User: What surface does this nanobody cover on its target, a 4-oxalocrotonate tautomerase-like domain-containing protein from Betaproteobacteria?

Target: MPILMLKIAPLQNPERYQALAAALTRLTADILGKRAEVTAVVIDDLPRARWWVGGGAVQGATALLEIGITAGTNTEAEKARFIDAAYRELQRQLAPDGGFELASYVTVRELPATDWGYGGRTQRARQLARSTA

Starting nanobody: QVQLVESGGGLVQAGDSLRLSCAASGLTSSDYSMGWFRQAPGREREFVASILLSTGTTYGTDSVKGRFAISRDNAKNTMYLQMNSLKPEDTAVYYCAAWDAWIDEKDLDYWGQGTQVTVSS

In silico complex, binder last:
């Protein structure tokens, strides 16, 4: 059950938000094997003037993507493939003509099954209920 | 115990429509998704479409986008796949499946027996 938090600069339009959410959902399903129908993507954008690299405001497009997943559900190879594919997709959509900020980060946040969930229940509690059923 | 029974397969001509049904029993929670997979001879099984039972949220693969629609009958615990503009490459055994939407462990998934769809040119 992944949650994707995306920050981008510069400000974008609604069609771009939809295209980014669709692409990130597809990559999460195809590379990490996650269930697309419950993959959440949250997008924030901001002006370049509020994004700083090396002490200077960014001059091109940039992004920060964090994906939250349950620990132990993906291999190192799958995570590496996702980091690469997500970066290239962000570059393709946000800076097709070049100038994408090199210090644009993709992070994979692994969460213990005891430490997150939905509907007021942890992932661990749901796993146990299905295994003992 | 969860059981899934597919129906509605058959032989049709290219351009025709067909509706598959999947009757489910034993689903004790709205946390389940249901969906369709297909397997053509000599190929790996591929995902087609899914629906989250609690909200009706759907997701479908690009190869069938705009032609296939997944839906459900809230009263009957039945899921459907409406297949329009059928092509010979849609020929496959179609499987109904159900899984807990928030658990990634795929060995806990449930599967039907499959129904054959054959599209002649």
């Amino acid at each position: 059950m992944p949650i994707l938090m995306l920050k981008i600069a510069p400000l974008q339009n609604p069609e771009r938000y939809q295209a980014l959410a669709a692409a990130l959902t597809r990559l999460t399903a195809d590379i990490l094997g996650k269930r697309a129908e419950v993959t959440a993507v949250v997008i924030d954008d901001l002006p370049r003037a509020r994004w700083w690299v090396g002490g200077g405001a960014v001059q091109g497009a940039t992004a920060l993507l964090e994906i939250g997943i349950t620990a132990g559900t993906n291999t190192e190879a799958e995570k590496a493939r996702f980091i690469d594919a997500a970066y290239r997709e962000l570059q393709r959509q946000l800076a097709p003509d070049g100038g994408f900020e090199l210090a644009s980060y993709v992070t994979v946040r692994e969460l213990p099954a005891t430490d997150w969930g939905y509907g007021g229940r942890t992932q661990r509690a749901r796993q146990l209920a299905r295994s003992t059923a | 115990q969860v059981q899934l029974v597919e129906s509605g397969g058959g032989l049709v001509q290219a351009g025709d429509s067909l509706r598959l049904s999947c009757a489910a029993s034993g689903l004790t929670s709205s946390d389940y998704s249901m969906g369709w997979f297909r397997q053509a001879p000599g190929r790996e099984r591929e995902f087609v479409a899914s629906i989250l039972l609690s909200t009706g949220t759907t997701y479908g693969t690009d190869s069938v986008k705009g032609r296939f629609a997944i839906s459900r009958d809230n009263a009957k615990n039945t899921m459907y796949l409406q297949m329009n503009s059928l092509k010979p490459e849609d020929t496959a055994v179609y499987y109904c499946a159900a899984w807990d939407a928030w658990i990634d462990e795929k060995d806990l998934d449930y599967w039907g027996q499959g129904t054959q769809v054959t599209v002649s040119s």

Reply: It covers the target's N-terminal Met1, the loop from Lys34 to Val38, Tyr118, and a helix bearing Gln123, Arg126 and Arg130. All structures and outcomes here come from computational prediction, with nothing measured in a lab. Numbering is sequential along each chain, not an antibody scheme.

User: What happens when the binder takes Thr57 to Ser and Trp102 to Tyr?

Reply: Thr57 in CDR2 grazes target Glu37. Trp102 in CDR3 rests against target Met1, Val38 and Tyr118, and its backbone hydrogen-bonds to Gln123. The pair is predicted to be harmful. No reliable pose emerges to show which mutation is responsible.

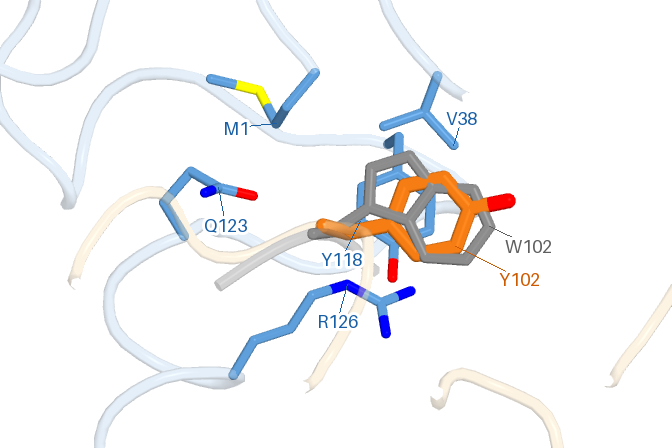
Binder Trp102 to Tyr near target Met1, Val38 and Tyr118, with the old side chain gray, the new one orange and target residues blue. Throughout, dashed lines are the polar contacts of just the one model drawn; only those that persist from model to model count as bonds in the text.

User: What about Asp31 to Leu with Ile103 to Gln?

Reply: Asp31 in CDR1 forms a salt bridge with target Arg126. Ile103 in CDR3 lies against target Arg126 and Arg130, with a backbone hydrogen bond to Arg35. This variant is expected to be a far weaker binder than the start. Its placement is uncertain, but losing either the charge pair or the nonpolar packing could explain that.

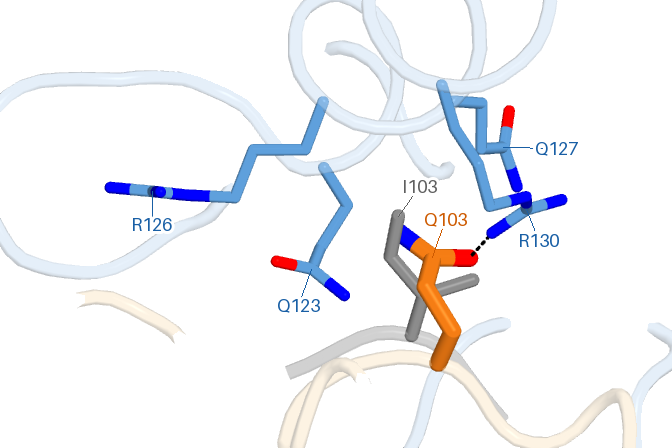
Binder Ile103 to Gln, with target Arg126, Gln127 and Arg130.

User: And Tyr32 to Ile?

Reply: Tyr32 in CDR1 leans on target Arg130. The mutation is predicted to be damaging. Ile makes no lasting contact, and binder Leu52 and Asp100 also lose packing. The shorter side chain probably cannot reach the arginine.

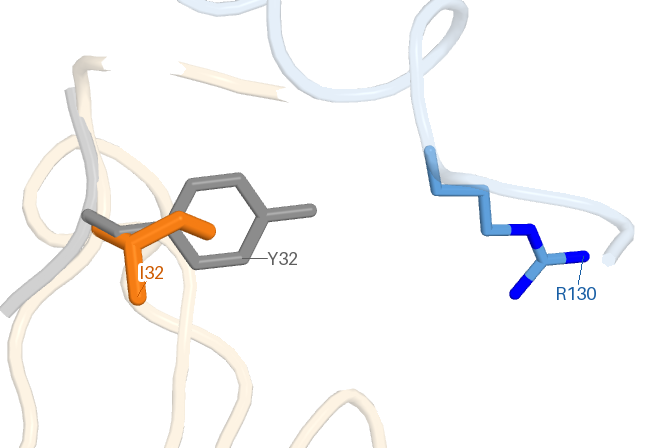
Binder Tyr32 to Ile, with target Arg130.

User: How do Tyr59 to Phe and Ile103 to Leu fare?

Reply: Tyr59 in CDR2 touches target Thr25 and Ala36, while Ile103 meets the target helix's two arginines. Together the mutations are predicted to be harmless, with no gain, so the start stays. Phe keeps only target Ala36, while Leu keeps Ile's contacts and adds target Gln127. A loss and a gain may cancel.

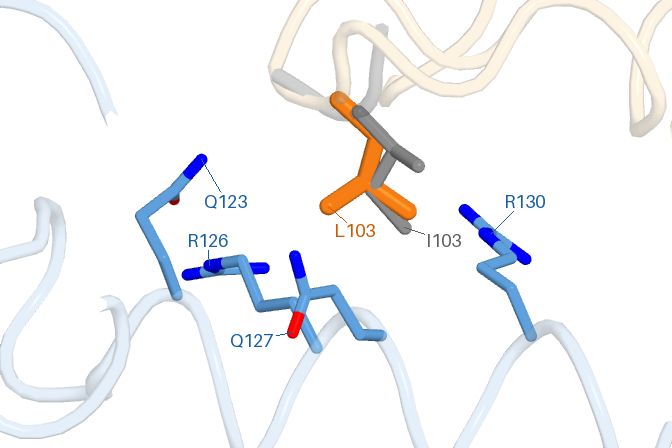
Binder Ile103 to Leu, with target Arg126, Gln127 and Arg130.

User: What about Ser33 to Asn with Ile103 to Tyr?

Reply: Ser33 in CDR1 hydrogen-bonds to target Glu37, and Ile103 lies along the target helix. The combination is predicted to be very harmful, and gives no dependable pose. Both replacements are larger, so either might crowd the interface.

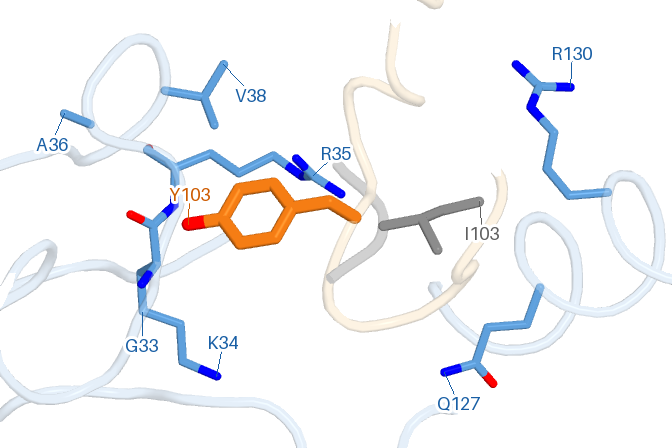
Binder Ile103 to Tyr, laid onto the earlier design's pose, with target Arg35, Gln127 and Arg130.

User: And Ser50 to Tyr alone?

Reply: Ser50 in CDR2 also hydrogen-bonds to target Glu37. A much weaker binder is expected. The complex cannot be modelled with confidence, and the ring probably does not fit where a small hydroxyl side chain meets the carboxylate.

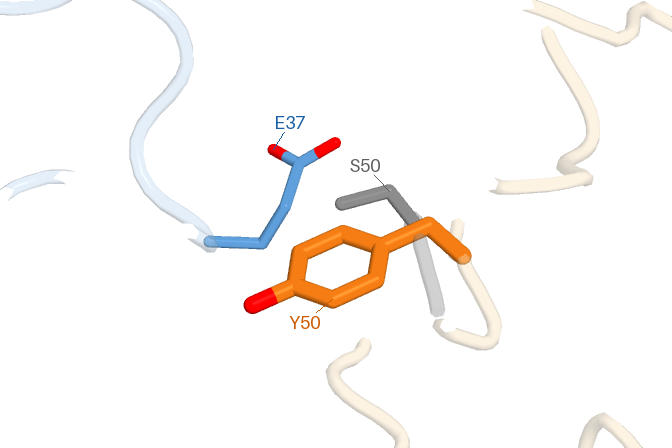
Binder Ser50 to Tyr, with target Glu37.

User: What does Trp102 to Pro do?

Reply: It removes the large ring touching target Met1, Val38 and Tyr118. This is predicted to be helpful, and the variant becomes the best design so far. Pro102 contacts target Met1, Tyr118 and Arg126, keeps the bond to Gln123, and adds a backbone-to-backbone hydrogen bond with Met1. Binder Asp100 shifts its salt bridge from target Arg130 to Arg126. Proline restricts the backbone, which may hold CDR3 in a shape that suits the target's N-terminus.

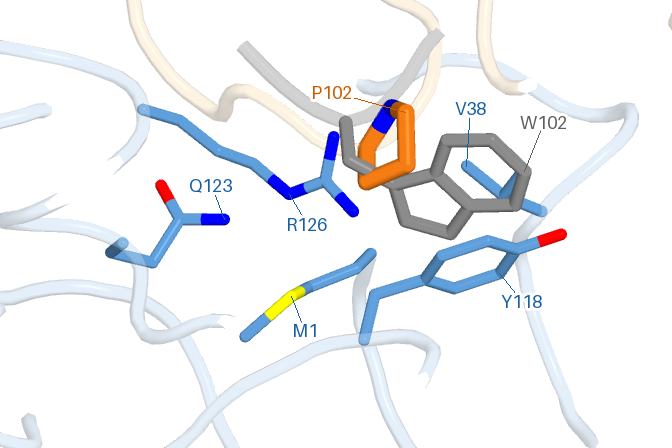
Binder Trp102 to Pro, with target Met1, Tyr118 and Gln123.

User: On that design, what about Leu108 to Lys and Tyr110 to Leu?

Reply: Both original CDR3 residues touch and hydrogen-bond to target Arg130, Leu108 through its backbone. The pair is predicted to be tolerated, but is not kept. Lys still touches Arg130, while Leu110 has no consistent partner. New contacts from binder Ser33, Ser50 and Thr57 to target Glu37 may offset the losses.

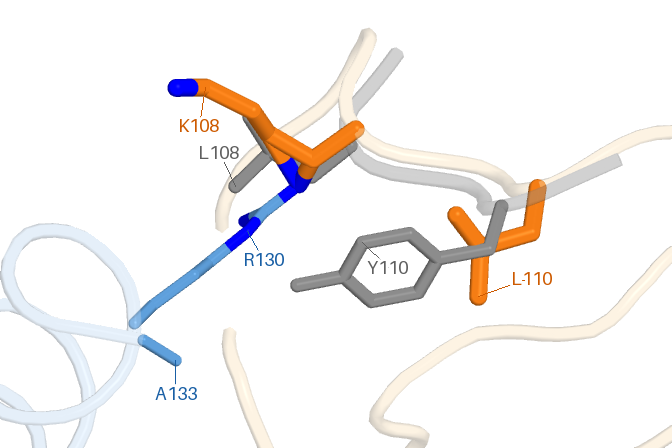
Binder Leu108 to Lys and Tyr110 to Leu, with target Arg130 and Ala133.

User: How about Thr57 to Ile?

Reply: Thr57 only brushes target Glu37. The mutation is predicted to be harmless, and the best design so far is unchanged. Ile settles against Glu37, while binder Tyr110 loses its hydrogen bond to target Arg130. Nonpolar contact with a charged residue probably adds little here.

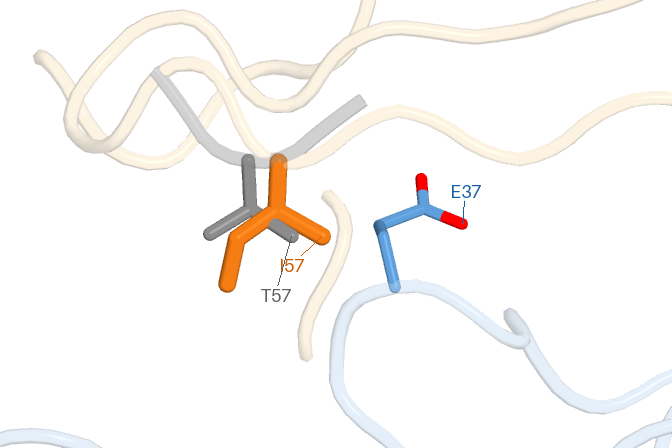
Binder Thr57 to Ile, with target Glu37.

User: And Asp100 to Tyr?

Reply: Asp100 in CDR3 pairs with target Arg126. Replacing it is predicted to be severely damaging, and no trustworthy pose results. A bulky neutral ring is probably a poor substitute for a negative charge beside this arginine-rich helix.

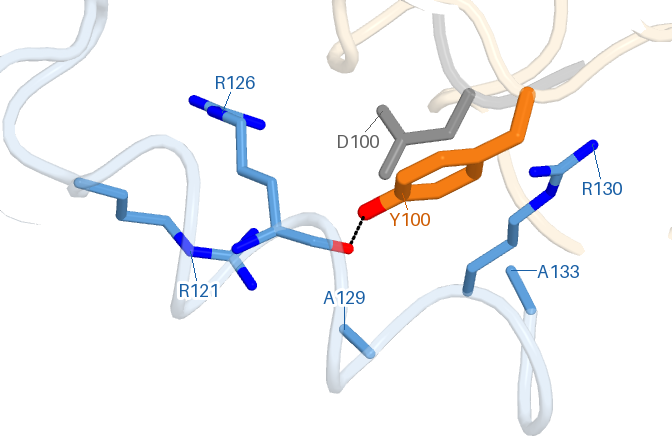
Binder Asp100 to Tyr, with target Arg121, Arg126 and Arg130.

User: What comes of Asp104 to Thr?

Reply: Asp104 in CDR3 forms a salt bridge with target Lys34 and hydrogen-bonds to the backbones of Met1 and Thr70, as well as Thr70's side chain. The variant is expected to be a far weaker binder. Its contacts are unresolved, but a single neutral hydroxyl is unlikely to sustain the carboxylate's network.

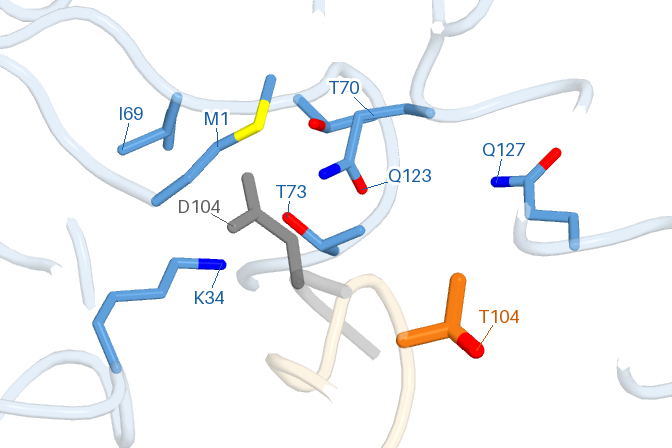
Binder Asp104 to Thr, laid onto the earlier design's pose, with target Met1, Lys34 and Thr70.

User: What about Pro102 to Phe?

Reply: Pro102 sits against target Met1, Tyr118 and Arg126 and bonds to Met1's backbone. The mutation is predicted to be harmful. Phe keeps that packing and adds target Val38, but the backbone bond to Met1 disappears, as does binder Asp100's salt bridge. Loop geometry seems to matter more here than aromatic surface.

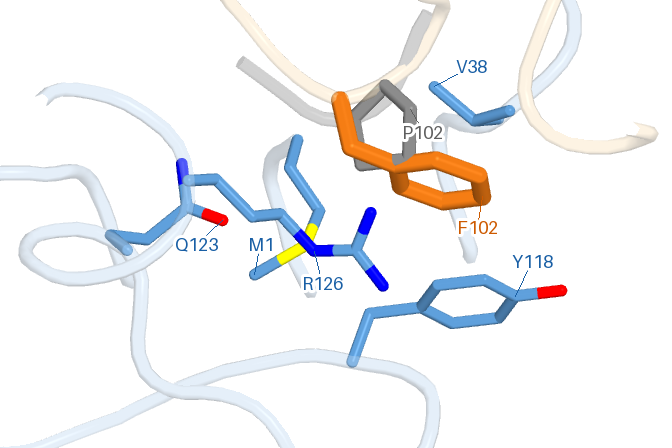
Binder Pro102 to Phe, with target Met1, Val38 and Tyr118.

User: And Asp104 to Trp?

Reply: Asp104 nestles among target Lys34, Thr70, Thr73 and Gln123. This swap is predicted to be highly damaging, leaving the binder without a clear placement. Since both a small and a large neutral residue fare badly, the lost carboxylate is the likely common cause.

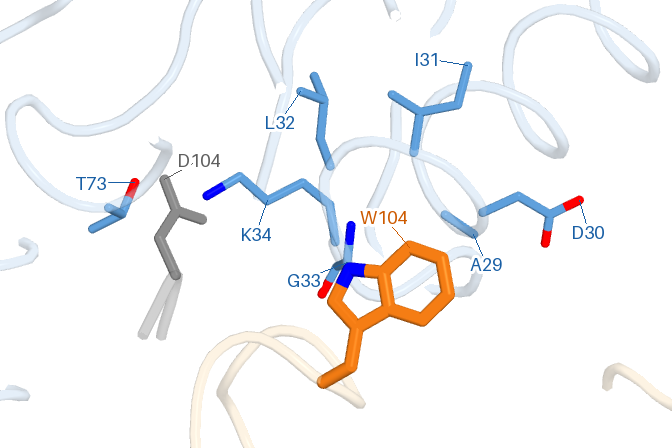
Binder Asp104 to Trp, laid onto the earlier design's pose, with target Leu32, Lys34 and Thr73.

User: How does Ile103 to Met turn out?

Reply: In the best design so far, Ile103 touches target Arg126 and Gln127. Met is predicted to be advantageous and is carried forward. It keeps both contacts and reaches target Arg130, probably because a long, flexible, unbranched chain can lie along the nonpolar stems of these residues.

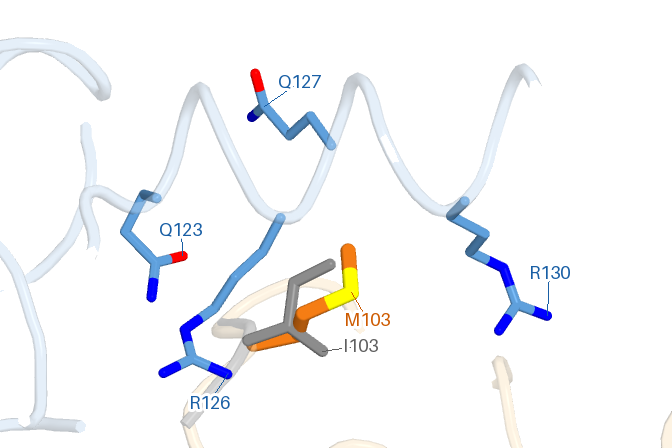
Binder Ile103 to Met, with target Arg126, Gln127 and Arg130.

User: What about Tyr32 to Trp with Trp99 to Tyr?

Reply: Tyr32 now has no stable target contact, while Trp99 in CDR3 rests on target Arg35 and hydrogen-bonds to Glu37. A stronger binder is expected, and both mutations are kept. Tyr99 retains those interactions and adds packing against Glu37, to which binder Ser50 gains a hydrogen bond. Trp32 finds no regular partner. A better fit around Glu37 is plausible, but this trial cannot separate the two mutations.

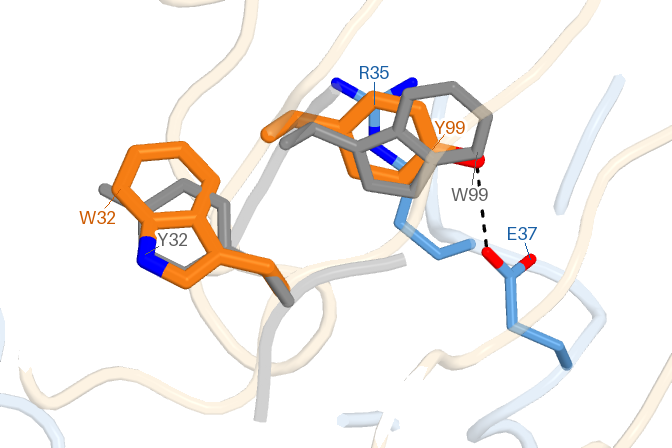
Binder Trp99 to Tyr and Tyr32 to Trp, with target Arg35 and Glu37.

User: And Ser33 to Thr?

Reply: Ser33 hydrogen-bonds to target Glu37. Adding one methyl group is predicted to be very harmful. Thr loses the bond and hardly reaches Glu37, and binder Asp31 leaves target Tyr118, although new contacts form elsewhere. The branch may turn the hydroxyl away from its partner.

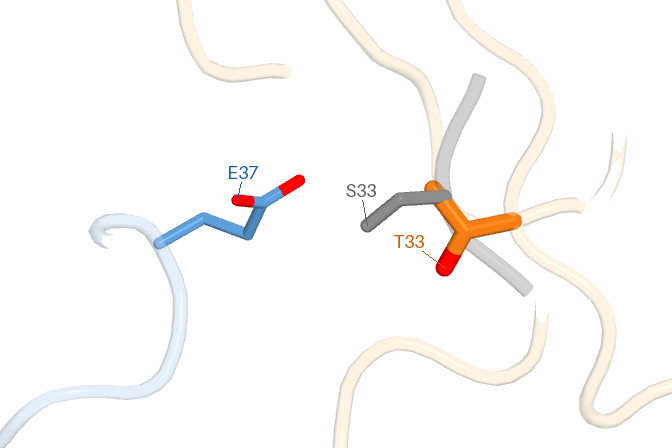
Binder Ser33 to Thr, with target Glu37.

User: What does Tyr59 to Phe do by itself?

Reply: Tyr59 now touches target Ala36. Removing its hydroxyl is predicted to be damaging. Phe still touches Ala36, so the contacts do not explain the result. The earlier trial that tolerates it has a different background and also includes Ile103 to Leu.

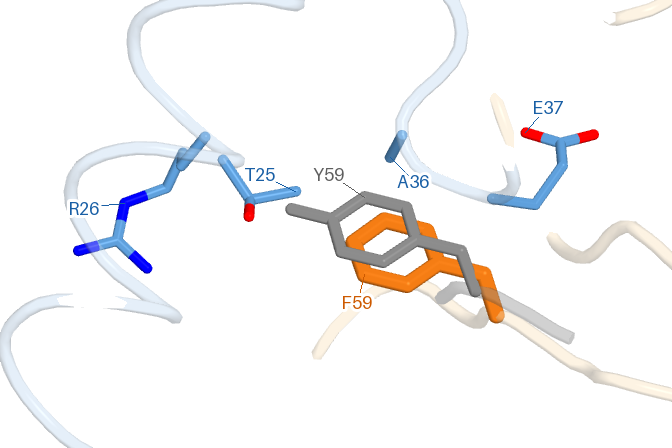
Binder Tyr59 to Phe, with target Thr25, Ala36 and Glu37.

User: Which design is best overall?

Reply: The one carrying Tyr32 to Trp, Trp99 to Tyr, Trp102 to Pro and Ile103 to Met. It is expected to be a far stronger binder than the start, and its interface is confidently predicted.

Final nanobody: QVQLVESGGGLVQAGDSLRLSCAASGLTSSDWSMGWFRQAPGREREFVASILLSTGTTYGTDSVKGRFAISRDNAKNTMYLQMNSLKPEDTAVYYCAAYDAPMDEKDLDYWGQGTQVTVSS

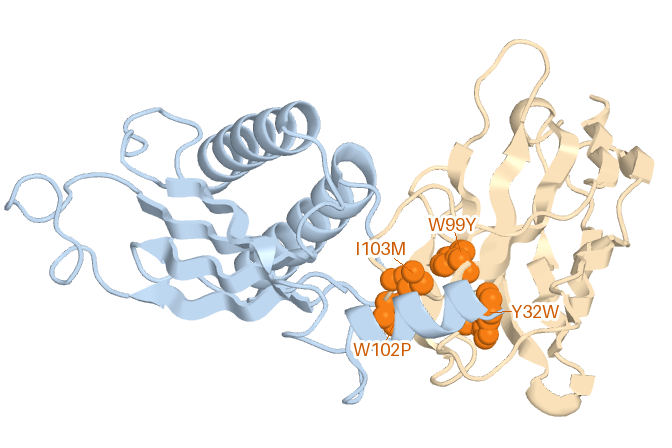
The whole final complex, with the target pale blue, the binder pale orange and side chains that differ from the start as orange spheres.

User: What does this target want from a binder?

Reply: The predictions favor a CDR3 with acidic side chains facing the target's basic and polar groups: Asp100 against target Arg126, and Asp104 among target Met1, Lys34 and Thr70. Between them, they prefer Pro102 beside the target's N-terminus and a flexible, nonpolar Met103 along its helix.

Around target Glu37, they favor the small hydroxyl side chains of binder Ser33 and Ser50, with Tyr59 kept nearby. Binder Tyr99 also meets that glutamate, though its benefit is seen only together with Trp32. Binder positions 57, 108 and 110 accept the replacements tried. The predictions argue against enlarging either serine, removing the carboxylate at 100 or 104, or trading Pro102 for an aromatic ring.